The target was an archaeal thioesterase of the PaaI family. Its binding site consisted mostly of loops, with a stretch rich in serine and proline lying near an exposed leucine flanked by charged residues.

Target sequence: MANDETNSATNASPSTSPFSQPPEFSGIAKAMKIEPHSWNQGKVSVQVLVTKEHTNKGGVVHGGLTTMLLDMALGGALVSTLKLEEWCATTALNVNFLDAGQVGDHLISSGRIVRRGRNVAHLAGEVVNQNGRVIASASGTWAIWNKRPSNLPLRKSE

Starting minibinder, 90 residues: SVDAQIADLVDIIAEVALQFTPDQAGEFADYLPGYASEKYGIDTSTKKGRKDFNRRLAKQLRKKIKKTTDPEVKAFLEALLREAEKRAAQ

Predicted complex (target, then binder):
Amino acid sequence: MANDETNSATNASPSTSPFSQPPEFSGIAKAMKIEPHSWNQGKVSVQVLVTKEHTNKGGVVHGGLTTMLLDMALGGALVSTLKLEEWCATTALNVNFLDAGQVGDHLISSGRIVRRGRNVAHLAGEVVNQNGRVIASASGTWAIWNKRPSNLPLRKSE
Amino acid sequence: SVDAQIADLVDIIAEVALQFTPDQAGEFADYLPGYASEKYGIDTSTKKGRKDFNRRLAKQLRKKIKKTTDPEVKAFLEALLREAEKRAAQ
């Protein structure tokens, strides 16, 4: 029983955040059929299988889908580390569109914490296709609060 | 007191409950002892301490559930109560 204390501390990474597992996606993410891919504290990825519904009128992946994948992956990386009372929101996202995505592509967007302070975090990431080609890259900032802002909707359902 | 601290914890849980579904209550229950130790200094480093924590958590969850009207919040708190009772009985 003495080792529970040491082992609990050693194995505490998943227990340091109630958000360290992928959430059930809803809203626009569900509508676009975006799914979790990998979920580790501070480093997550999401994925989508590209269909015609994801394309612009030129028949390639819409930049808005790519941007949404990046926002979810970068934001997810931060959310996966939050304490129970903490809330966050995107304050800046800068996207470089590097190549066109195509119908039938399997896009994986990865996000990671570059640096987290008390009230602001800097995140970075990219979108790659099934062949490892980088479709887009991004960096951005997220604000962090130590309690739920009374004027913001609930994260999951509103 | 420890009961007052756990009542505060249950209020926080209820505030964020809509972020979770009842099937996530088990993993959430695994997270709580570490959080309580960090936030309130409650000793959950031993099996005895975690068992006592879960007994007190179940007590405070029962009280909160009686005051809760939102059915989704209530469903999550009830699922969490079942997990706390299981861990208190081990």

The binder's first two helices and their connecting loop faced target Pro18, Phe19 and Leu84, with Lys83, Glu85 and Arg148 nearby. All structures and binding effects described here were computed rather than measured. Each mutant was made from, and compared with, the baseline, meaning the best design so far.

## Mutant 1: I13T+Q19M

In binder helix 1, Ile13 grazed target Leu84 and Gln19 grazed target Trp87. For I13T+Q19M, binding was expected to be on par with the baseline's. Thr13 stayed marginal and Met19 rested on target Phe19, but the binder shifted and lost contacts through its Glu15 and Tyr31, perhaps cancelling any gain. Neither mutation was kept.

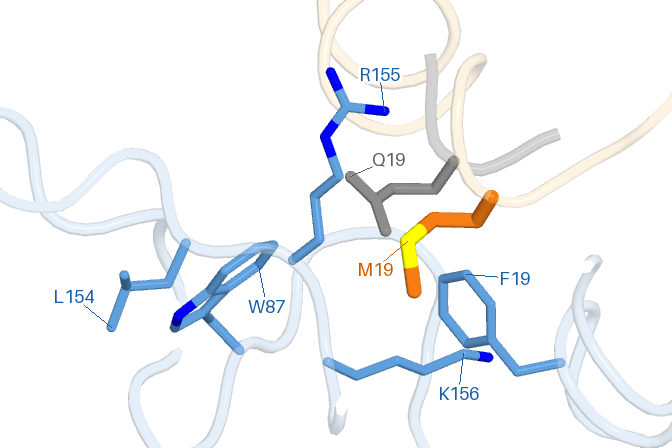
Q19M near target Phe19 and Trp87, with the old side chain gray, the new one orange and target residues blue. Here and below, any dashes link polar atoms that lie close in one sampled model; the discussion ignores those that don't recur across predictions.

## Mutant 2: F20H+Y35F

Binder Phe20, in the connecting loop, lay against target Pro18 and Phe19, while Tyr35 in helix 2 touched target Leu84 and hydrogen-bonded to Glu85. The prediction was that F20H+Y35F weakened binding. No reliable bound arrangement emerged. A more polar ring at 20 or the missing hydroxyl at 35 could have been responsible.

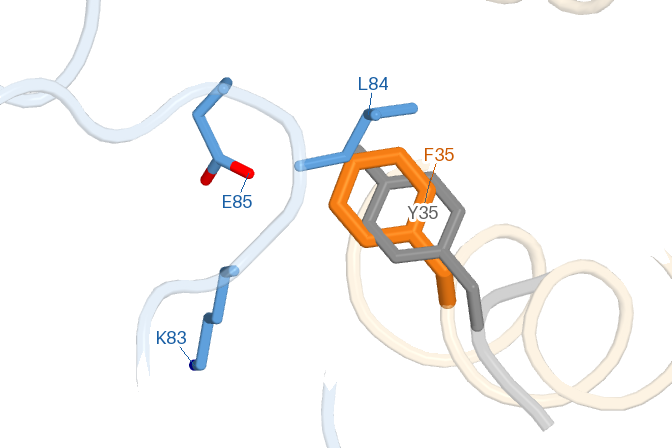
Y35F beside target Lys83, Leu84 and Glu85.

## Mutant 3: Y31P+K47F

Binder Tyr31, in helix 2, lay along target Ser15 to Pro18 and hydrogen-bonded to the Leu84 backbone. Lys47, in binder helix 3, had no consistent partner. Y31P+K47F left the modelled hold looser than the baseline's. The binder's placement was uncertain, but proline removes the aromatic surface and tends to disrupt helices, making it a plausible cause.

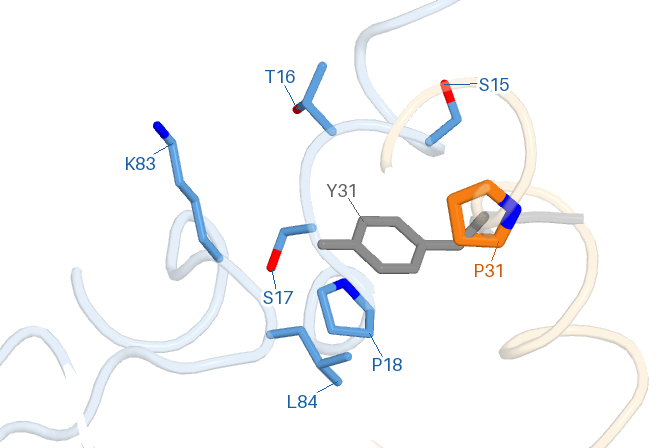
Y31P, laid onto the earlier design's pose, near target Ser15 to Pro18 and Leu84.

## Mutant 4: E15F+K47Y

Glu15 in binder helix 1 leaned on target Arg148, while binder Lys47 made no lasting contact. In summary, E15F+K47Y was a predicted setback. The new contacts could not be assigned, though losing an acid beside an arginine may have cost favorable electrostatics.

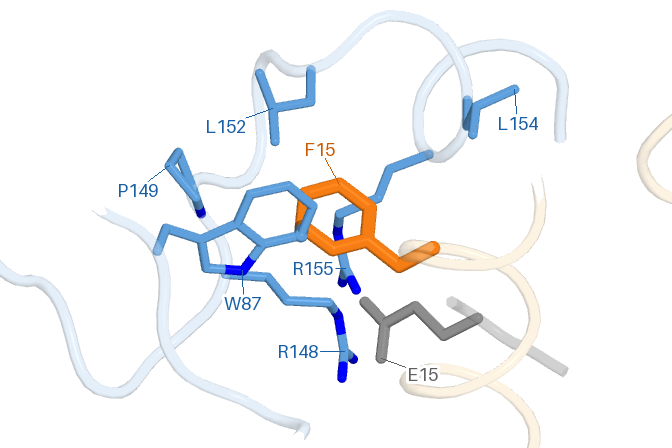
E15F near target Trp87, Arg148 and Arg155.

## Mutant 5: L9K+F28Y

Binder Leu9, in helix 1, brushed target Leu84, and Phe28, in helix 2, bridged target Pro18 and Leu84. For L9K+F28Y, expected binding was weaker than the baseline's. The complex was too uncertain to inspect. Adding a charge or a hydroxyl near this nonpolar patch may have been costly, since both prefer to stay hydrated.

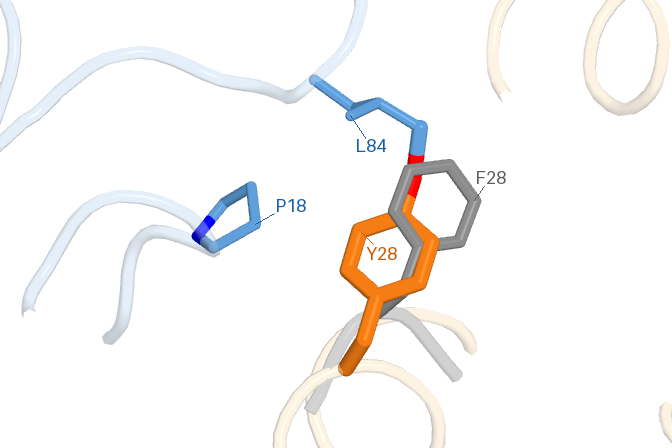
F28Y beside target Pro18 and Leu84.

## Mutant 6: Y31E+E38D

Binder Tyr31 spanned target Ser15 to Pro18 and Leu84, and Glu38, further along helix 2, formed a salt bridge with target Lys83. Y31E+E38D was predicted to weaken binding. No dependable pose was found. Either the lost ring or the shorter reach of aspartate might explain the result.

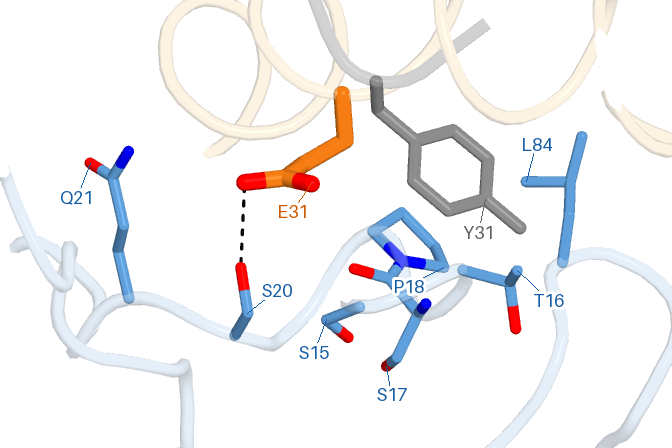
Y31E near target Ser15 to Pro18 and Leu84.

## Mutant 7: I12L+V16Q

Ile12 and Val16, a turn apart in binder helix 1, both rested on target Leu84. I12L+V16Q left the predicted hold far tighter, and this mutant replaced the starting design as the baseline.

Leu12 touched target Leu84 and Glu85. Gln16 reached target Phe19, Leu84 and Trp87 and hydrogen-bonded to the backbone of Leu84 and Glu86. Loops often expose backbone groups that an amide can satisfy and valine cannot. This may have outweighed contacts lost by binder Glu15 and Tyr31, although neither mutation was tested alone.

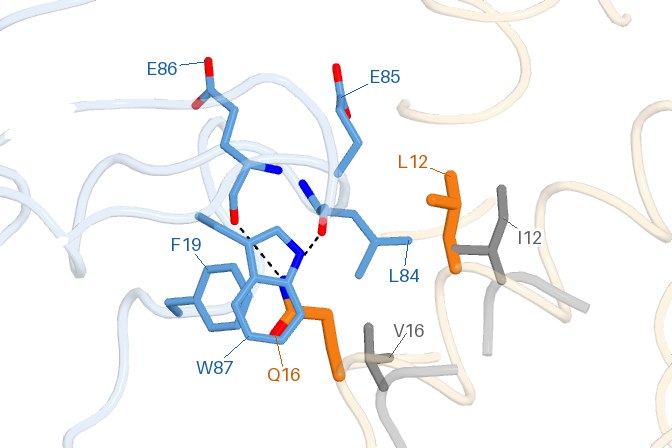
I12L+V16Q with target Phe19 and Leu84 to Trp87.

## Mutant 8: F20Y+Q24R

Binder Phe20 sat on target Pro18 and Phe19, and Gln24 in helix 2 skimmed target Gln21 and Pro22. The computed verdict on F20Y+Q24R was a setback. Tyr20 kept the ring contacts and added a hydrogen bond to the target's Pro18 backbone, while Arg24 met target Gln21. These contacts did not explain the decline.

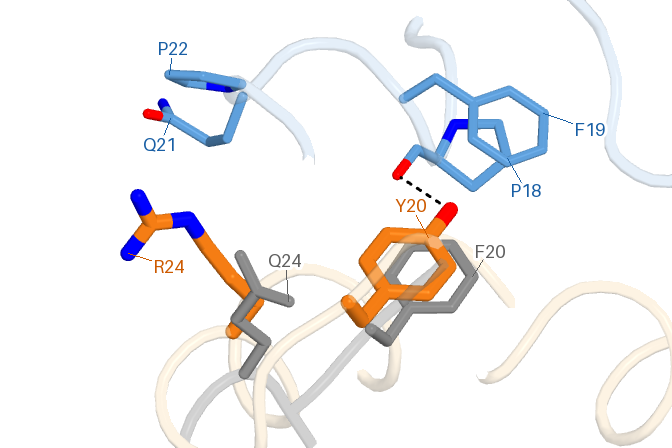
F20Y+Q24R with target Pro18, Phe19, Gln21 and Pro22.

## Mutant 9: D30Y+Y31F

In binder helix 2, Asp30 had no regular partner, while Tyr31 touched target Ser15, Ser17 and Pro18. For D30Y+Y31F, binding was expected to be far weaker than the baseline's. The binder could not be placed reliably. The hydroxyl at 31 may have mattered, or the new bulk at 30 may have interfered.

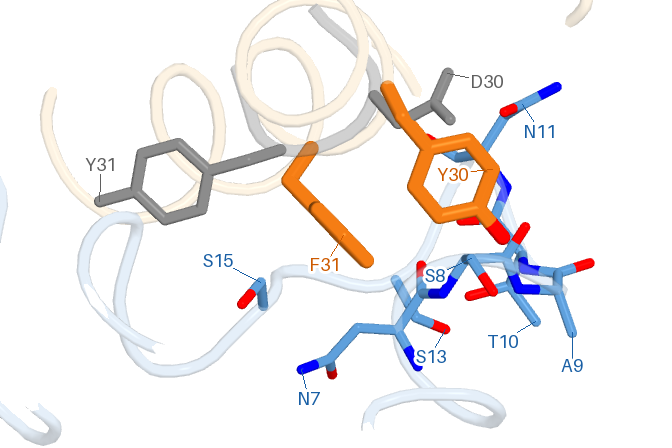
D30Y+Y31F, laid onto the earlier design's pose, near target Asn7 to Asn11, Ser13 and Ser15.

## Mutant 10: Q19Y+Q24H

Binder Gln19 now lay against target Phe19, while Gln24 only skimmed target Gln21 and Pro22. Q19Y+Q24H was predicted to strengthen binding and became the baseline.

Tyr19 nestled against target Phe19, Pro23 and Val79 and hydrogen-bonded to the backbone of Phe19 and Gln21. His24 touched target Gln21, and binder Glu15, Tyr31 and Tyr35 gained contacts. Tyrosine's nonpolar ring and polar tip probably suited this mixed surface, though His24 may have contributed.

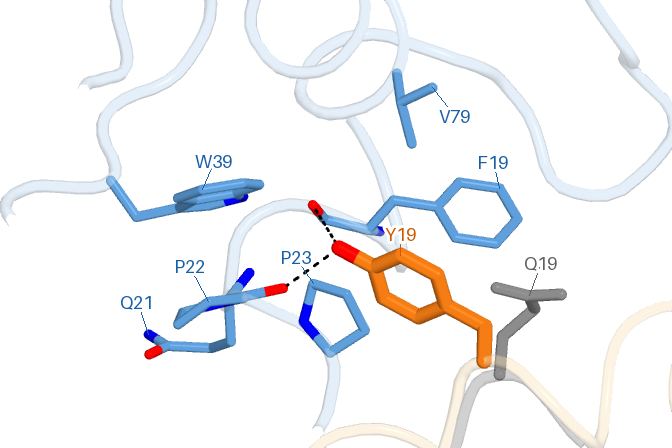
Q19Y among target Phe19, Gln21, Pro23 and Val79.

## Mutant 11: L9M+K39R

Binder Leu9 scarcely reached target Leu84, and Lys39 in helix 2 made only glancing contact with target Glu85. L9M+K39R left the modelled hold tighter, and both mutations were carried forward. Arg39 formed a salt bridge with target Glu85, Met9 remained peripheral, and binder Ile13 settled onto target Leu84. Arginine's longer reach and broad charged group offer a likely reason, but its effect was not isolated.

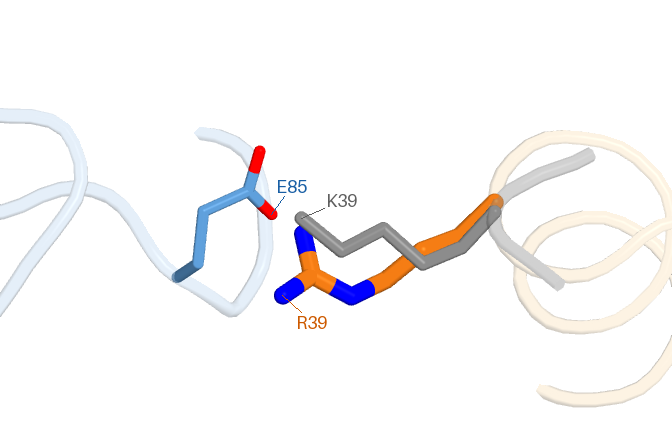
K39R beside target Glu85.

## Mutant 12: F20W+F28M

Binder Phe20 covered target Pro18 and Phe19, and Phe28 covered target Pro18 and Leu84. Overall, F20W+F28M was computed to be a neutral change, so the baseline stood. Trp20 added contact with target Leu84 and a hydrogen bond to the Pro18 backbone, while binder Met28 and Gln16 no longer packed against that leucine. Gains and losses may have balanced.

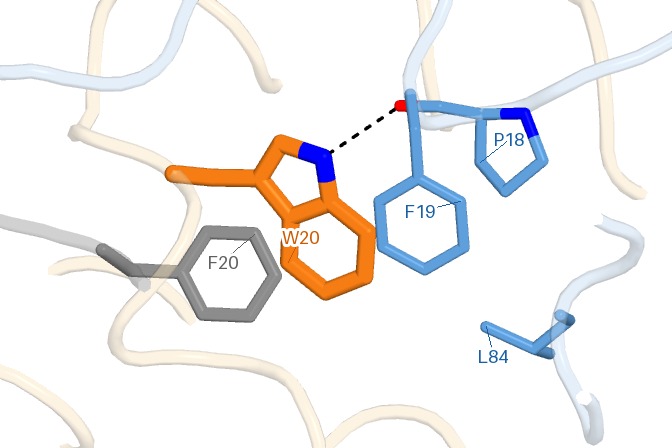
F20W with target Pro18, Phe19 and Leu84.

## Mutant 13: E15K+Y35R

Binder Glu15 touched target Arg148, and Tyr35 rested on target Leu84 while hydrogen-bonding to Glu85. For E15K+Y35R, predicted binding was far weaker than the baseline's. Lys15 only brushed the target. Arg35 formed a salt bridge with target Glu85 but also pressed close to Lys83, and binder Gln16 and Tyr19 lost contacts. Repulsion from target Lys83 and Arg148 plausibly outweighed the new bridge.

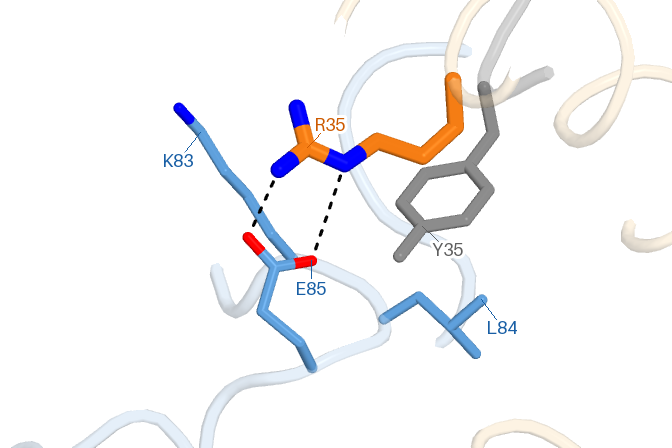
Y35R beside target Lys83, Leu84 and Glu85.

## Mutant 14: Y19M+F20M

Binder Tyr19 touched target Phe19, Pro22, Pro23 and Val79 and hydrogen-bonded to the loop backbone, while Phe20 covered target Pro18 and Phe19. The prediction was that Y19M+F20M weakened binding. Met20 retained its partners, but Met19 touched only target Phe19, and binder Glu27 lost a hydrogen bond to target Gln21. Losing the tyrosine's ring and backbone bonds seemed the likelier cause.

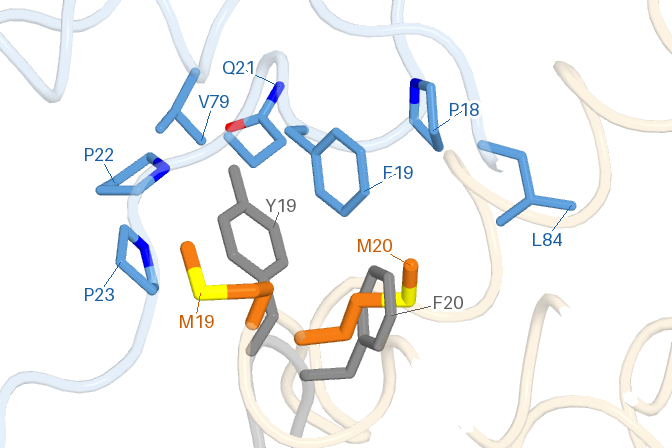
Y19M+F20M with target Pro18, Phe19, Gln21 to Pro23 and Val79.

## Mutant 15: Q16T+E27N

Binder Gln16 touched target Phe19, Leu84 and Trp87 and bonded to the Leu84 and Glu86 backbone. Glu27, in binder helix 2, hydrogen-bonded to target Gln21. Q16T+E27N left the computed hold far looser. Thr16 touched only target Phe19, and Asn27 met target Gln21 without a hydrogen bond. The binder shifted, and its Tyr19 traded its earlier hydrogen bonds for a backbone-to-backbone bond with target Glu24. The shorter side chains probably could not reach their bonding partners.

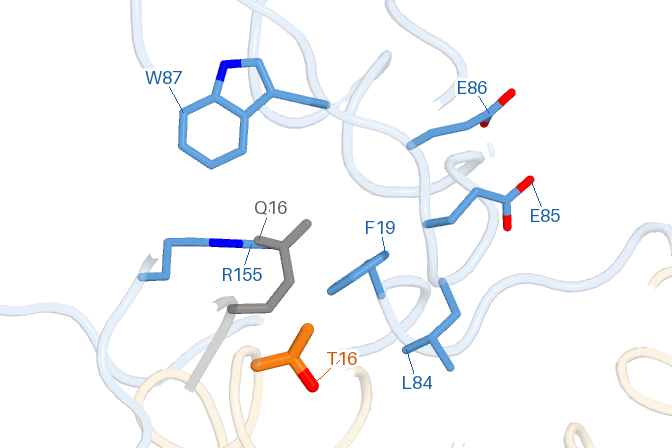
Q16T near target Phe19 and Leu84 to Trp87.

## The resulting design

Mutant 11 was the best overall, carrying L9M+I12L+V16Q+Q19Y+Q24H+K39R. It was predicted to bind far better than the start, with a confidently modelled interface.

Final sequence: SVDAQIADMVDLIAEQALYFTPDHAGEFADYLPGYASERYGIDTSTKKGRKDFNRRLAKQLRKKIKKTTDPEVKAFLEALLREAEKRAAQ

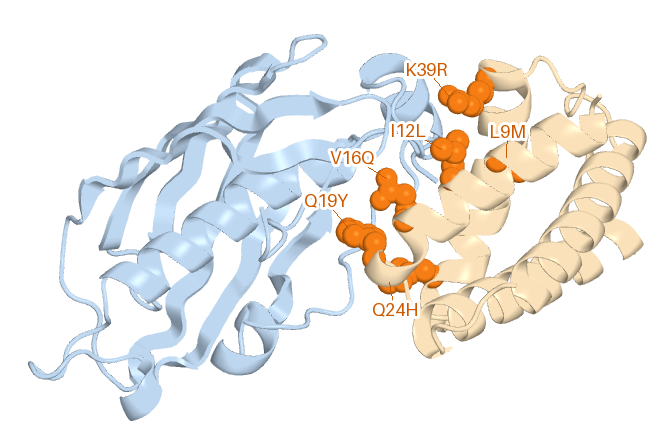
The final complex, with the target pale blue, the binder pale orange and side chains that differ from the start as orange spheres.

## What this target wants from a binder

The predictions favored nonpolar cover for target Pro18, Phe19 and Leu84, supplied by binder Leu12, Ile13, Phe20, Phe28, Tyr31 and Tyr35. They also favored side chains that both pack and hydrogen-bond to the target's loop backbone, notably binder Gln16 and Tyr19. Around these, binder His24 and Glu27 met target Gln21, while Glu38 and Arg39 complemented the charges of target Lys83 and Glu85.

The predictions argued against shortening binder positions 16 and 27, replacing Tyr31 or Tyr35, and placing positive charges at 15 and 35. Position 20 accepted tryptophan, whereas mutants carrying histidine, tyrosine or methionine there fared worse. Because every mutation came paired with another, these preferences for single positions remain inferences.